Designing a minibinder against a Hymenobacter META domain protein

An arginine offers a positive charge at one end of an otherwise largely uncharged site on this META domain-containing protein from Hymenobacter. The site consists mainly of strands and loops, and the starting design, a 75-residue minibinder, lays two of its own strands against it.

Target sequence: MRLPFYSASAALCLLTASLLPGCIHPVEDEPRPAEPPLLDTRWQLTILGTTPVSEMPNFFAKPDFQLSTGTGRLMAHAYCNGIGGAFTTAAENKLSFDQLTVTLATCEDDATGFENNYFMALRATRRFLVLDSTLRLFDDTNPEPVAYFRVAR

Starting binder sequence: QDEIDDLPVPQKNADGTVTQVTVRVIVDEDGQVSVRLDDLPPDIKVTILVLNSNNEIVRFEYADGVLTQKEEERQ

This is the structural model for those sequences.
């Protein structure tokens, strides 16, 4: 008769059943689409600070932004004028601009505020995030982005 | 090695339309700015701002075919 071993086996089964977390199969892992690269992508401005671009006057072209590896330069179209400059990237999503160059010529009276704010947002930039095909720029202290972009068509 | 930005400048025409010309802004390794304005009319007026490596804004004004740094030629 094999009586002593069944009692020990029953006690072990109870312990294993009550103490095994994570018996569920992992969630199915599907490949995510690659995010657009920060560099050499044309980005279209969608929100500047807290103001959607759709609430701005009509533009010659949609405001945009590109960091070129070929030139090492930023190029942005504001409203009528442009912004250029040097950029630096580093680990941990660091991004900053230096030697920003800006044209300021009269085009429309209500454009001056937008173009100044766009310049100031770029000047303040210290970090970036690319997520869901959007680019977000941040200063060094504020948790809210200073600017939002989507990939331009 | 010079850095080059080709930037749009709006020009308001006599008929009230706005067109754009391109100006070439050149920033040398010492941070000196020059502007190449081949074929631009001398009546174009534009301010050029440069943010230098010390996070300071340097202002240049182009008028009457002449580029002038603001602090150097006060009126």
């Amino acid at each position: 008769m094999r009586l002593p071993f069944y009692s020990a086996s029953a006690a072990l089964c109870l312990l294993t059943a009550s103490l095994l977390p994570g018996c569920i199969h992992p969630v199915e892992d599907e490949p995510r689409p690659a995010e657009p690269p920060l560099l050499d992508t044309r980005w279209q401005l969608t929100i500047l600070g807290t103001t959607p671009v759709s609430e701005m006057p009509n533009f010659f072209a949609k405001p945009d932004f590109q960091l070129s590896t070929g030139t090492g330069r930023l190029m942005a179209h504001a409203y009528c004028n442009g912004i250029g400059g040097a950029f630096t990237t580093a680990a941990e999503n660091k991004l900053s601009f230096d030697q920003l160059t800006v044209t300021l010529a009269t085009c429309e009276d209500d454009a001056t505020g937008f173009e100044n704010n766009y310049f100031m947002a770029l000047r303040a930039t210290r970090r970036f995030l690319v997520l869901d095909s959007t680019l977000r720029l941040f200063d060094d202290t504020n948790p809210e982005p200073v600017a939002y972009f989507r990939v331009a068509r | 090695q010079d850095e080059i930005d080709d930037l749009p400048v709006p020009q308001k025409n006599a008929d009230g339309t706005v067109t754009q010309v391109t100006v070439r802004v050149i920033v040398d390794e010492d941070g000196q700015v020059s502007v190449r304005l081949d074929d631009l009319p001398p009546d174009i007026k534009v301010t050029i701002l440069v943010l230098n490596s010390n996070n300071e804004i340097v202002r240049f004004e182009y008028a009457d075919g002449v580029l002038t740094q603001k602090e150097e030629e006060r009126q």

All structures here are computed, and every gain, loss or tie in binding is a computational prediction rather than a measurement.

The first candidate carries D5F, in the binder's first strand, and ranks far lower than the start. D5 forms a salt bridge with target R73, rests against G84, and hydrogen-bonds to T101 and the G85 backbone. Phenylalanine can make none of these polar bonds, and the calculation finds no reliable placement for this binder.

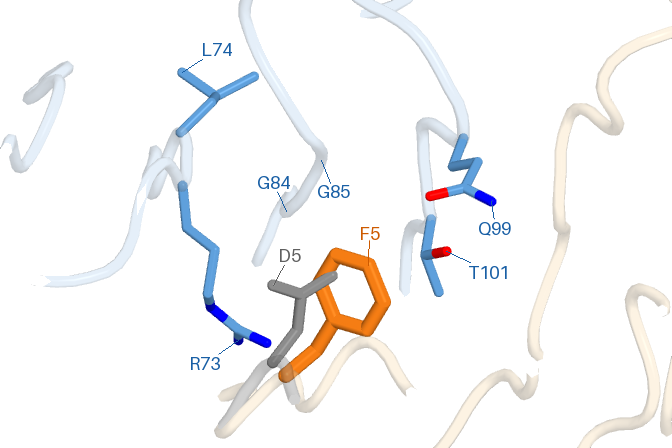
Binder D5F near target R73, G84, G85 and T101, with the old side chain gray, the new one orange and target residues blue. Each close-up shows one of several predicted models, with close polar atoms joined by dashes; the discussion ignores those that don't recur across predictions.

With D5E, P10L and V23A together, predicted affinity decreases sharply. The longer glutamate keeps the salt bridge to target R73 but loses the hydrogen bonds to G85 and T101. Binder L10 gains a backbone bond to target C80 while leaving A105 and C107, and position 23 stays marginal. Charge alone may not suffice at position 5, though its effect is not isolated.

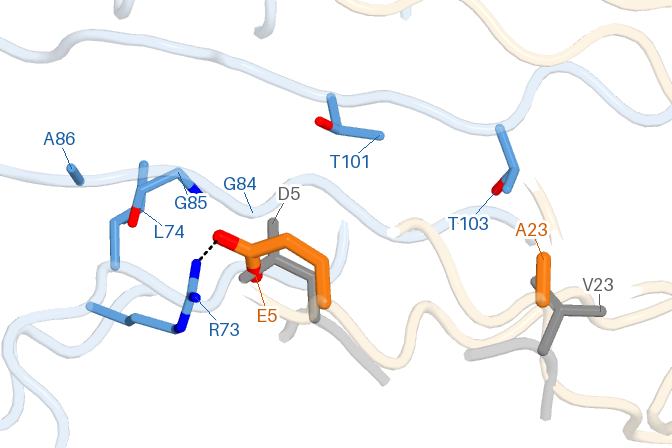
Binder D5E and V23A near target R73, G85, T101 and T103.

L51F, in the binder's fourth strand, outperforms the start in silico and becomes the best design so far. The phenylalanine gives up a backbone bond to target Q99, keeps the one to L100, and still lies against L100 and R123. It also reaches F119 on a target helix, and this added aromatic contact plausibly explains the gain.

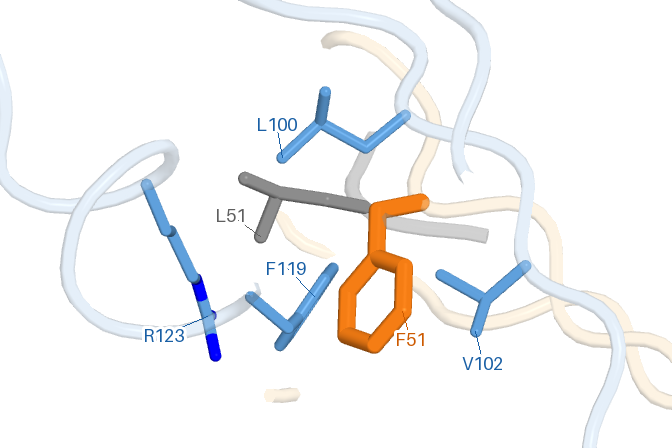
Binder L51F near target L100, F119 and R123.

Built on L51F, the combination of D5Y, P10M and V23L is strongly disfavored by the calculation. Tyrosine lies against target R73, G84 and G85 without the aspartate's salt bridge or hydrogen bonds. Binder M10 bonds to the target C80 backbone, and L23 only grazes T103. Losing the polar bonds at position 5 is a likely contributor.

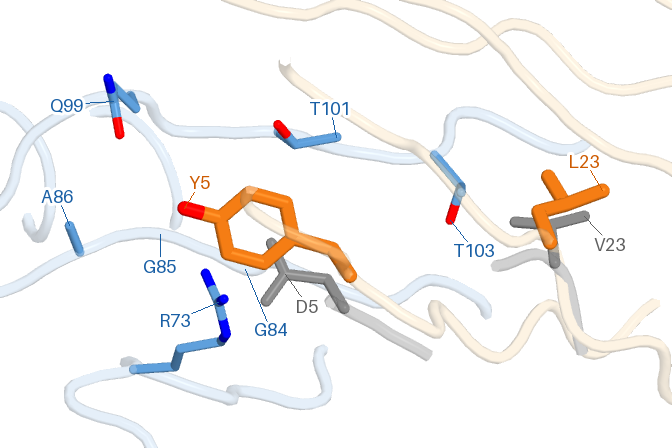
Binder D5Y and V23L near target R73, G84, G85 and T103.

P8L makes a much poorer predicted binder. The first-strand proline nestles among target M75, H77, N81 and G82, with a backbone hydrogen bond to T103. Leucine retains only H77, and neighboring binder L7 loses target M75, suggesting that the strand sits differently.

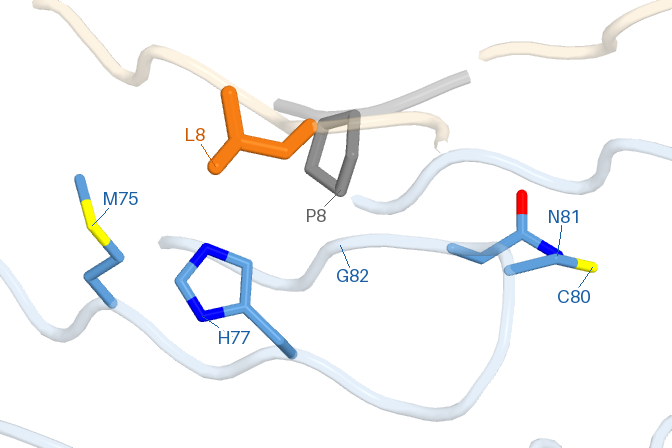
Binder P8L near target M75, H77, N81 and G82.

The candidate with L7M, V18T and T47S ranks far lower. Methionine keeps the leucine's contacts with target M75, I83 and T101 through T103, and adds G82. Binder S47 preserves the backbone bond to target L104, T18 loses a faint contact with F60, and binder V46 loses T103 and L104. These changes do not clearly account for so large a drop.

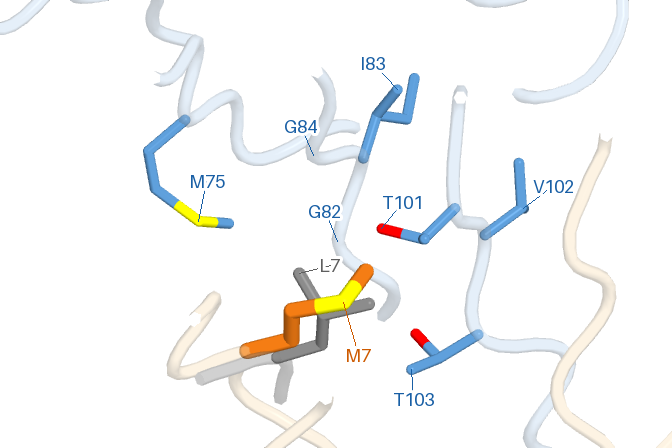
Binder L7M near target M75, G82, I83, T101 and T103.

P8I, S53Q and Q75G leave predicted affinity about unchanged, and the L51F design stays in place. Isoleucine, like leucine at position 8, keeps only target H77. In the binder's loops, Q53 settles against target Q99 and G75 gives up a hydrogen bond to R123. Proline is thus replaceable in some settings, perhaps because other changes compensate.

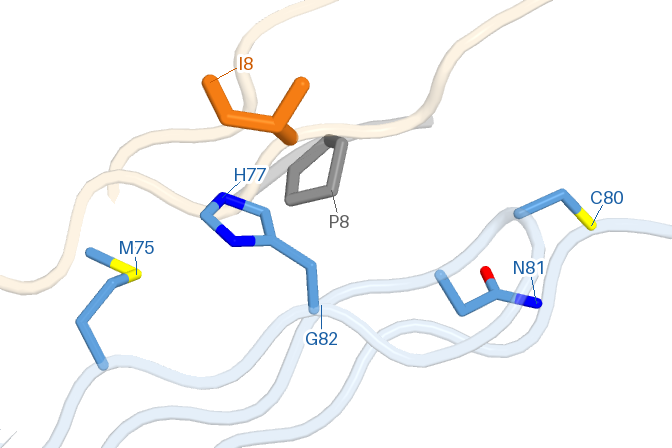
Binder P8I near target M75, H77, N81 and G82.

L7F underperforms badly in silico. The ring contacts target G82 and G84 but no longer T101 or V102, and binder D5 loses its hold on target G84, G85 and T101. The larger side chain appears to fit this patch poorly and to disturb the nearby aspartate.

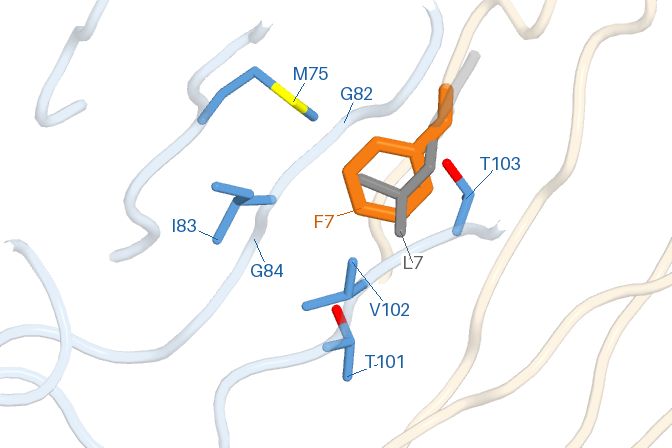
Binder L7F near target M75, G82, I83, G84 and T101.

E3A ranks about level with the best design so far and is not kept. Alanine still touches target R73 but cannot form the glutamate's salt bridge. That bridge seems dispensable, possibly because binder D5 already pairs with the same arginine.

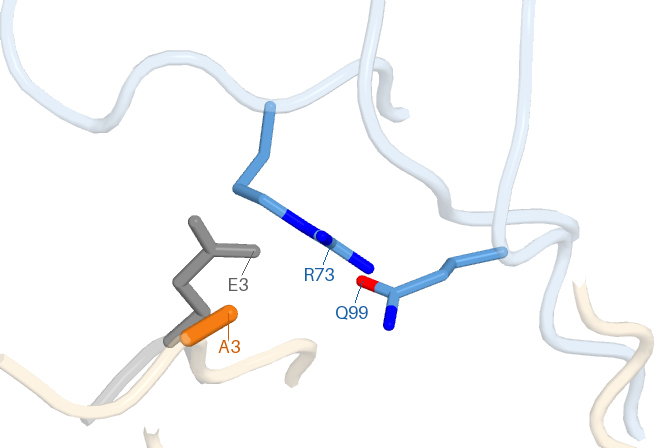
Binder E3A near target R73 and Q99.

Predicted affinity falls steeply with L7I. Isoleucine keeps target M75 and T101 and adds G82, but loses I83, V102 and T103, while binder D5 loses its bond to T101. Since the two isomers differ only in branching, shape seems to matter here beyond hydrophobicity.

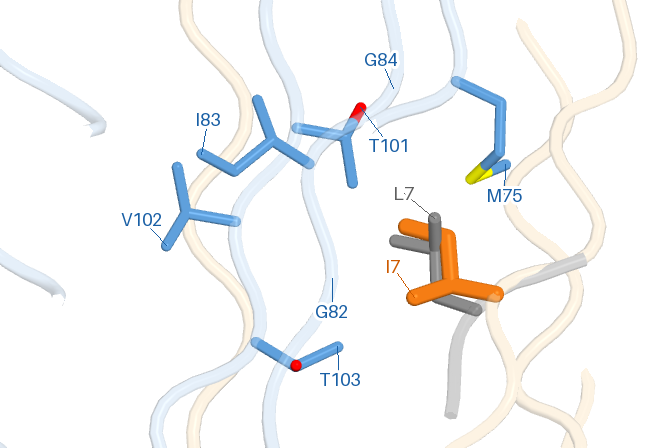
Binder L7I near target M75, I83, T101 and T103.

Together, E3A, D6G and L7V are heavily disfavored by the calculation. The shorter valine loses target M75, V102 and T103, while position 6 remains peripheral. Neither binder A3 nor D5 now forms a salt bridge with target R73. E3A alone was neutral, so suspicion falls on the valine, although glycine could also loosen the strand.

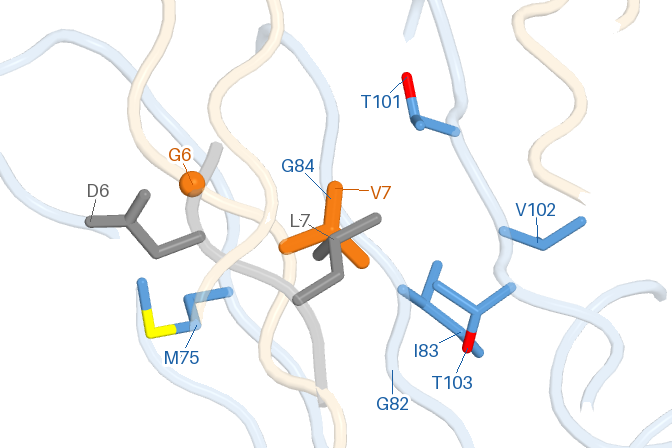
Binder L7V and D6G near target M75, I83, T101 and T103.

P8S ranks lower, though by less than P8L did. Serine only brushes target H77, N81, G82 and T103, where proline made firm contact, and binder L7 again loses target M75. The looser fit may explain the decline.

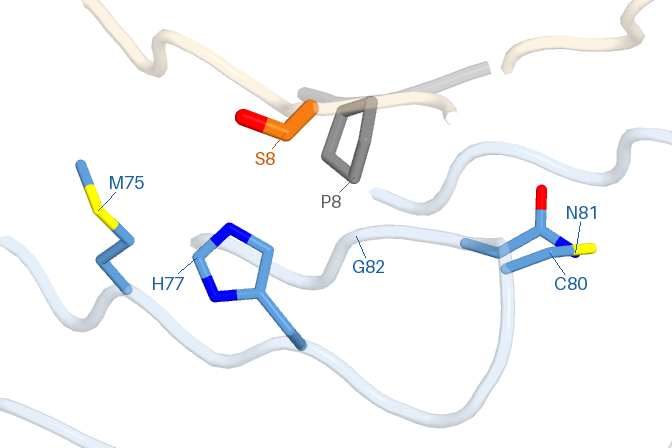
Binder P8S near target M75, H77, N81 and G82.

Combining I4Y, P8S and L49W gives a far poorer predicted binder. Here S8 makes backbone bonds to target G82 and T103, Y4 stays at the fringe of R73, and W49 keeps the leucine's contacts with V102 and L104. Binder Q20 loses target F60 and C80, but no single substitution can be blamed for the size of the drop.

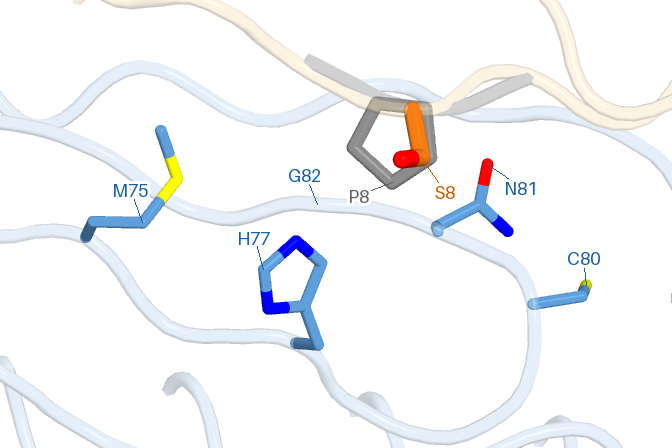
Binder P8S near target H77, C80, N81 and G82.

With E3A, D38T and L40A, predicted affinity increases, and this candidate, which retains L51F, becomes the best design so far. A3 gives up the salt bridge to target R73, while positions 38 and 40, in the binder's third strand and a loop, have no lasting target contact before or after. Binder L7, P10 and V23 pick up target G82, F60 and T103 respectively, and other contacts fade, including the bond from D5 to target G85. As E3A alone was neutral, an indirect effect involving the other substitutions is possible, but the contacts do not settle it.

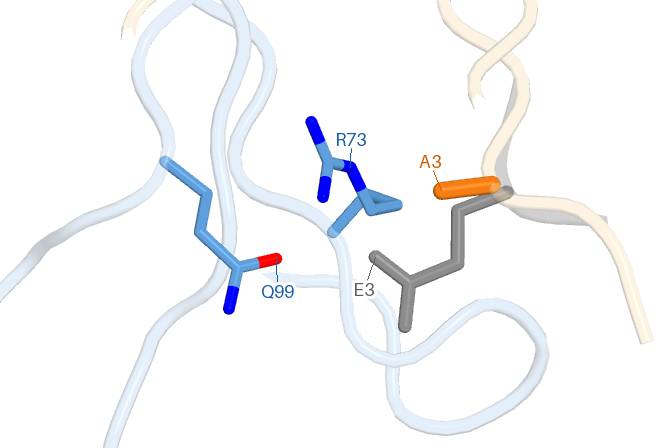
Binder E3A near target R73 and Q99.

On this new background, P8E, T47N and L49F rank about the same and are not adopted. The proline now contacts only target H77, and glutamate keeps that contact while adding a hydrogen bond to it. Binder N47 and F49 preserve the backbone bonds to target L104 and V102, although N47 no longer leans on L104. Such strand pairing can survive side-chain changes because it uses main-chain atoms.

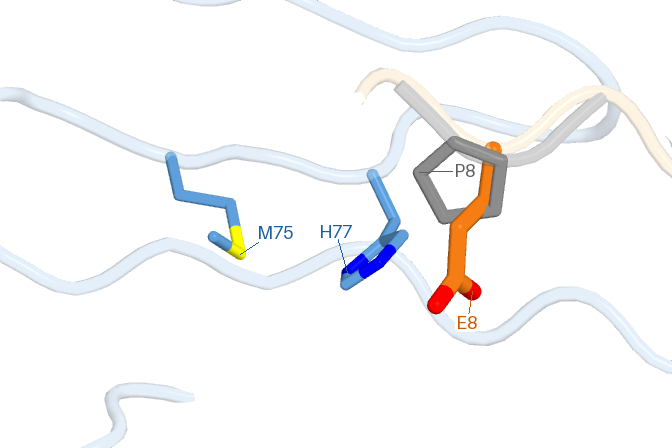
Binder P8E near target M75 and H77.

The calculation is essentially indifferent to V18I, which is also left behind. Neither side chain at this second-strand position holds a steady contact with the target, so the extra carbon probably has little to act on.

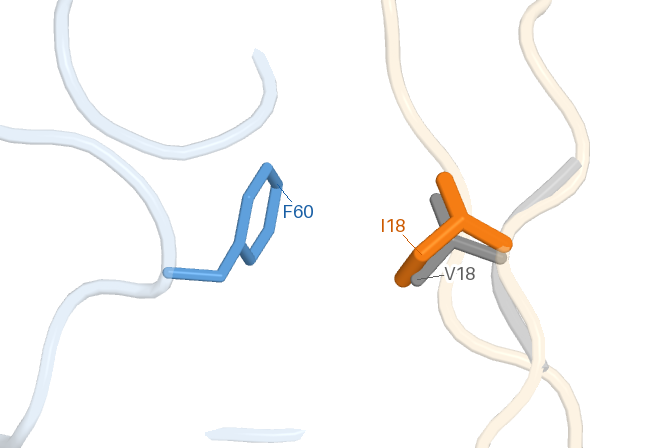
Binder V18I near target F60.

L7M, V9N and V46Q underperform by a wide margin in silico. Methionine again covers the leucine's contacts, but binder N9 and Q46 only skim target T103 and A105, where the valines sat snugly. Polar amides may suit these small nonpolar contacts poorly, though methionine could share the blame.

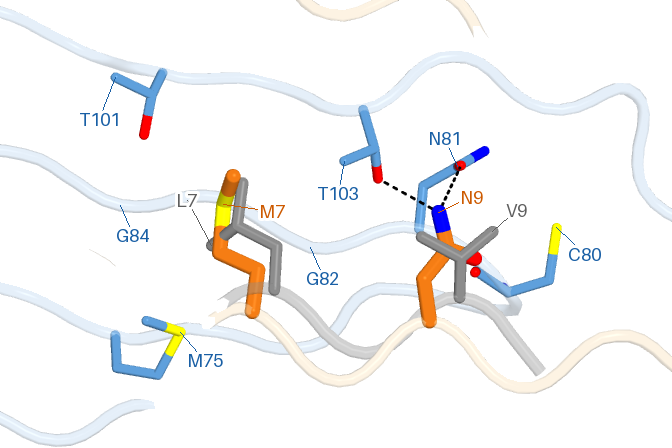
Binder L7M and V9N near target M75, N81, T101 and T103.

The candidate bearing L7F, K12N and L49F ranks far lower. As before, binder F7 and D5 both lose target T101. N12 drops the lysine's faint contacts with target F59, F60 and E108, and F49 loses its backbone bond to V102. L7F was very costly alone and may be enough to explain the result.

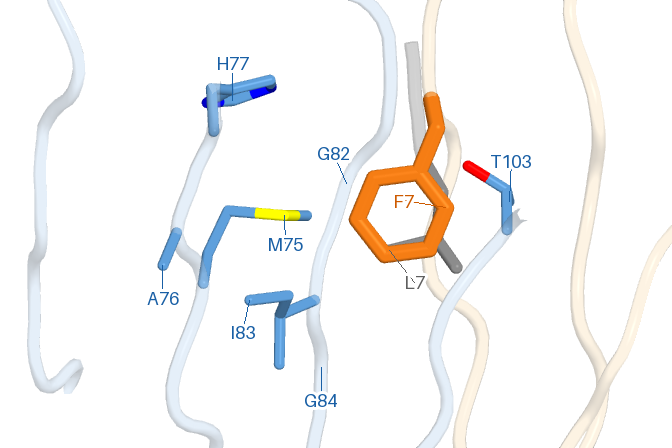
Binder L7F near target M75, G82, I83 and T103.

K45Q, V46R and I48V, in and just before the binder's fourth strand, sharply reduce predicted affinity. R46 still contacts target A105, while Q45 and V48 lose light contacts along the target stretch from V102 to T106. Binder L7 also loses target M75. These modest changes leave the large decline mostly unexplained.

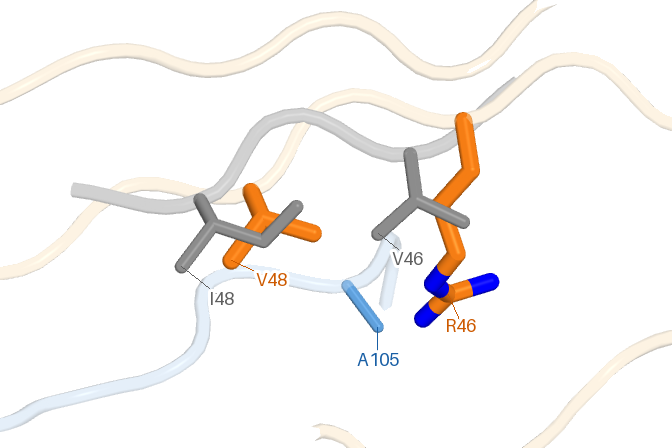
Binder V46R and I48V near target A105, with the old binder laid onto the new pose.

The best design overall carries E3A, D38T, L40A and L51F. It ranks far above the start, and its interface is predicted with confidence.

Final binder sequence: QDAIDDLPVPQKNADGTVTQVTVRVIVDEDGQVSVRLTDAPPDIKVTILVFNSNNEIVRFEYADGVLTQKEEERQ

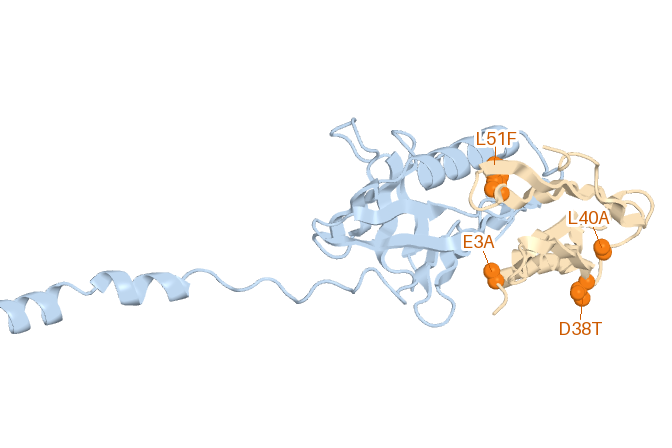
The final complex, with the target pale blue, the binder pale orange and side chains that differ from the start as orange spheres.

For this target, the predictions favor aspartate at binder position 5, pairing with target R73 and hydrogen-bonding to T101, and leucine at position 7, against target M75, G82, I83, T101 and T103. Every candidate that replaces either ranks far lower, although only D5F, L7F and L7I isolate the effect. They also favor a binder strand whose residues 47, 49 and 51 pair with the backbone of target L104, V102 and L100, with phenylalanine at 51 reaching target F119.

Proline is a safe choice at binder position 8, where leucine and serine are disfavored but isoleucine and glutamate are tolerated in combinations. The valines at 9 and 46 and proline at 10 are worth keeping, on the weaker evidence of combined substitutions. Position 3 needs no charge, and position 18 accepts valine or isoleucine. The clearest things to avoid are aromatic rings at positions 5 and 7 and a beta-branched side chain at 7.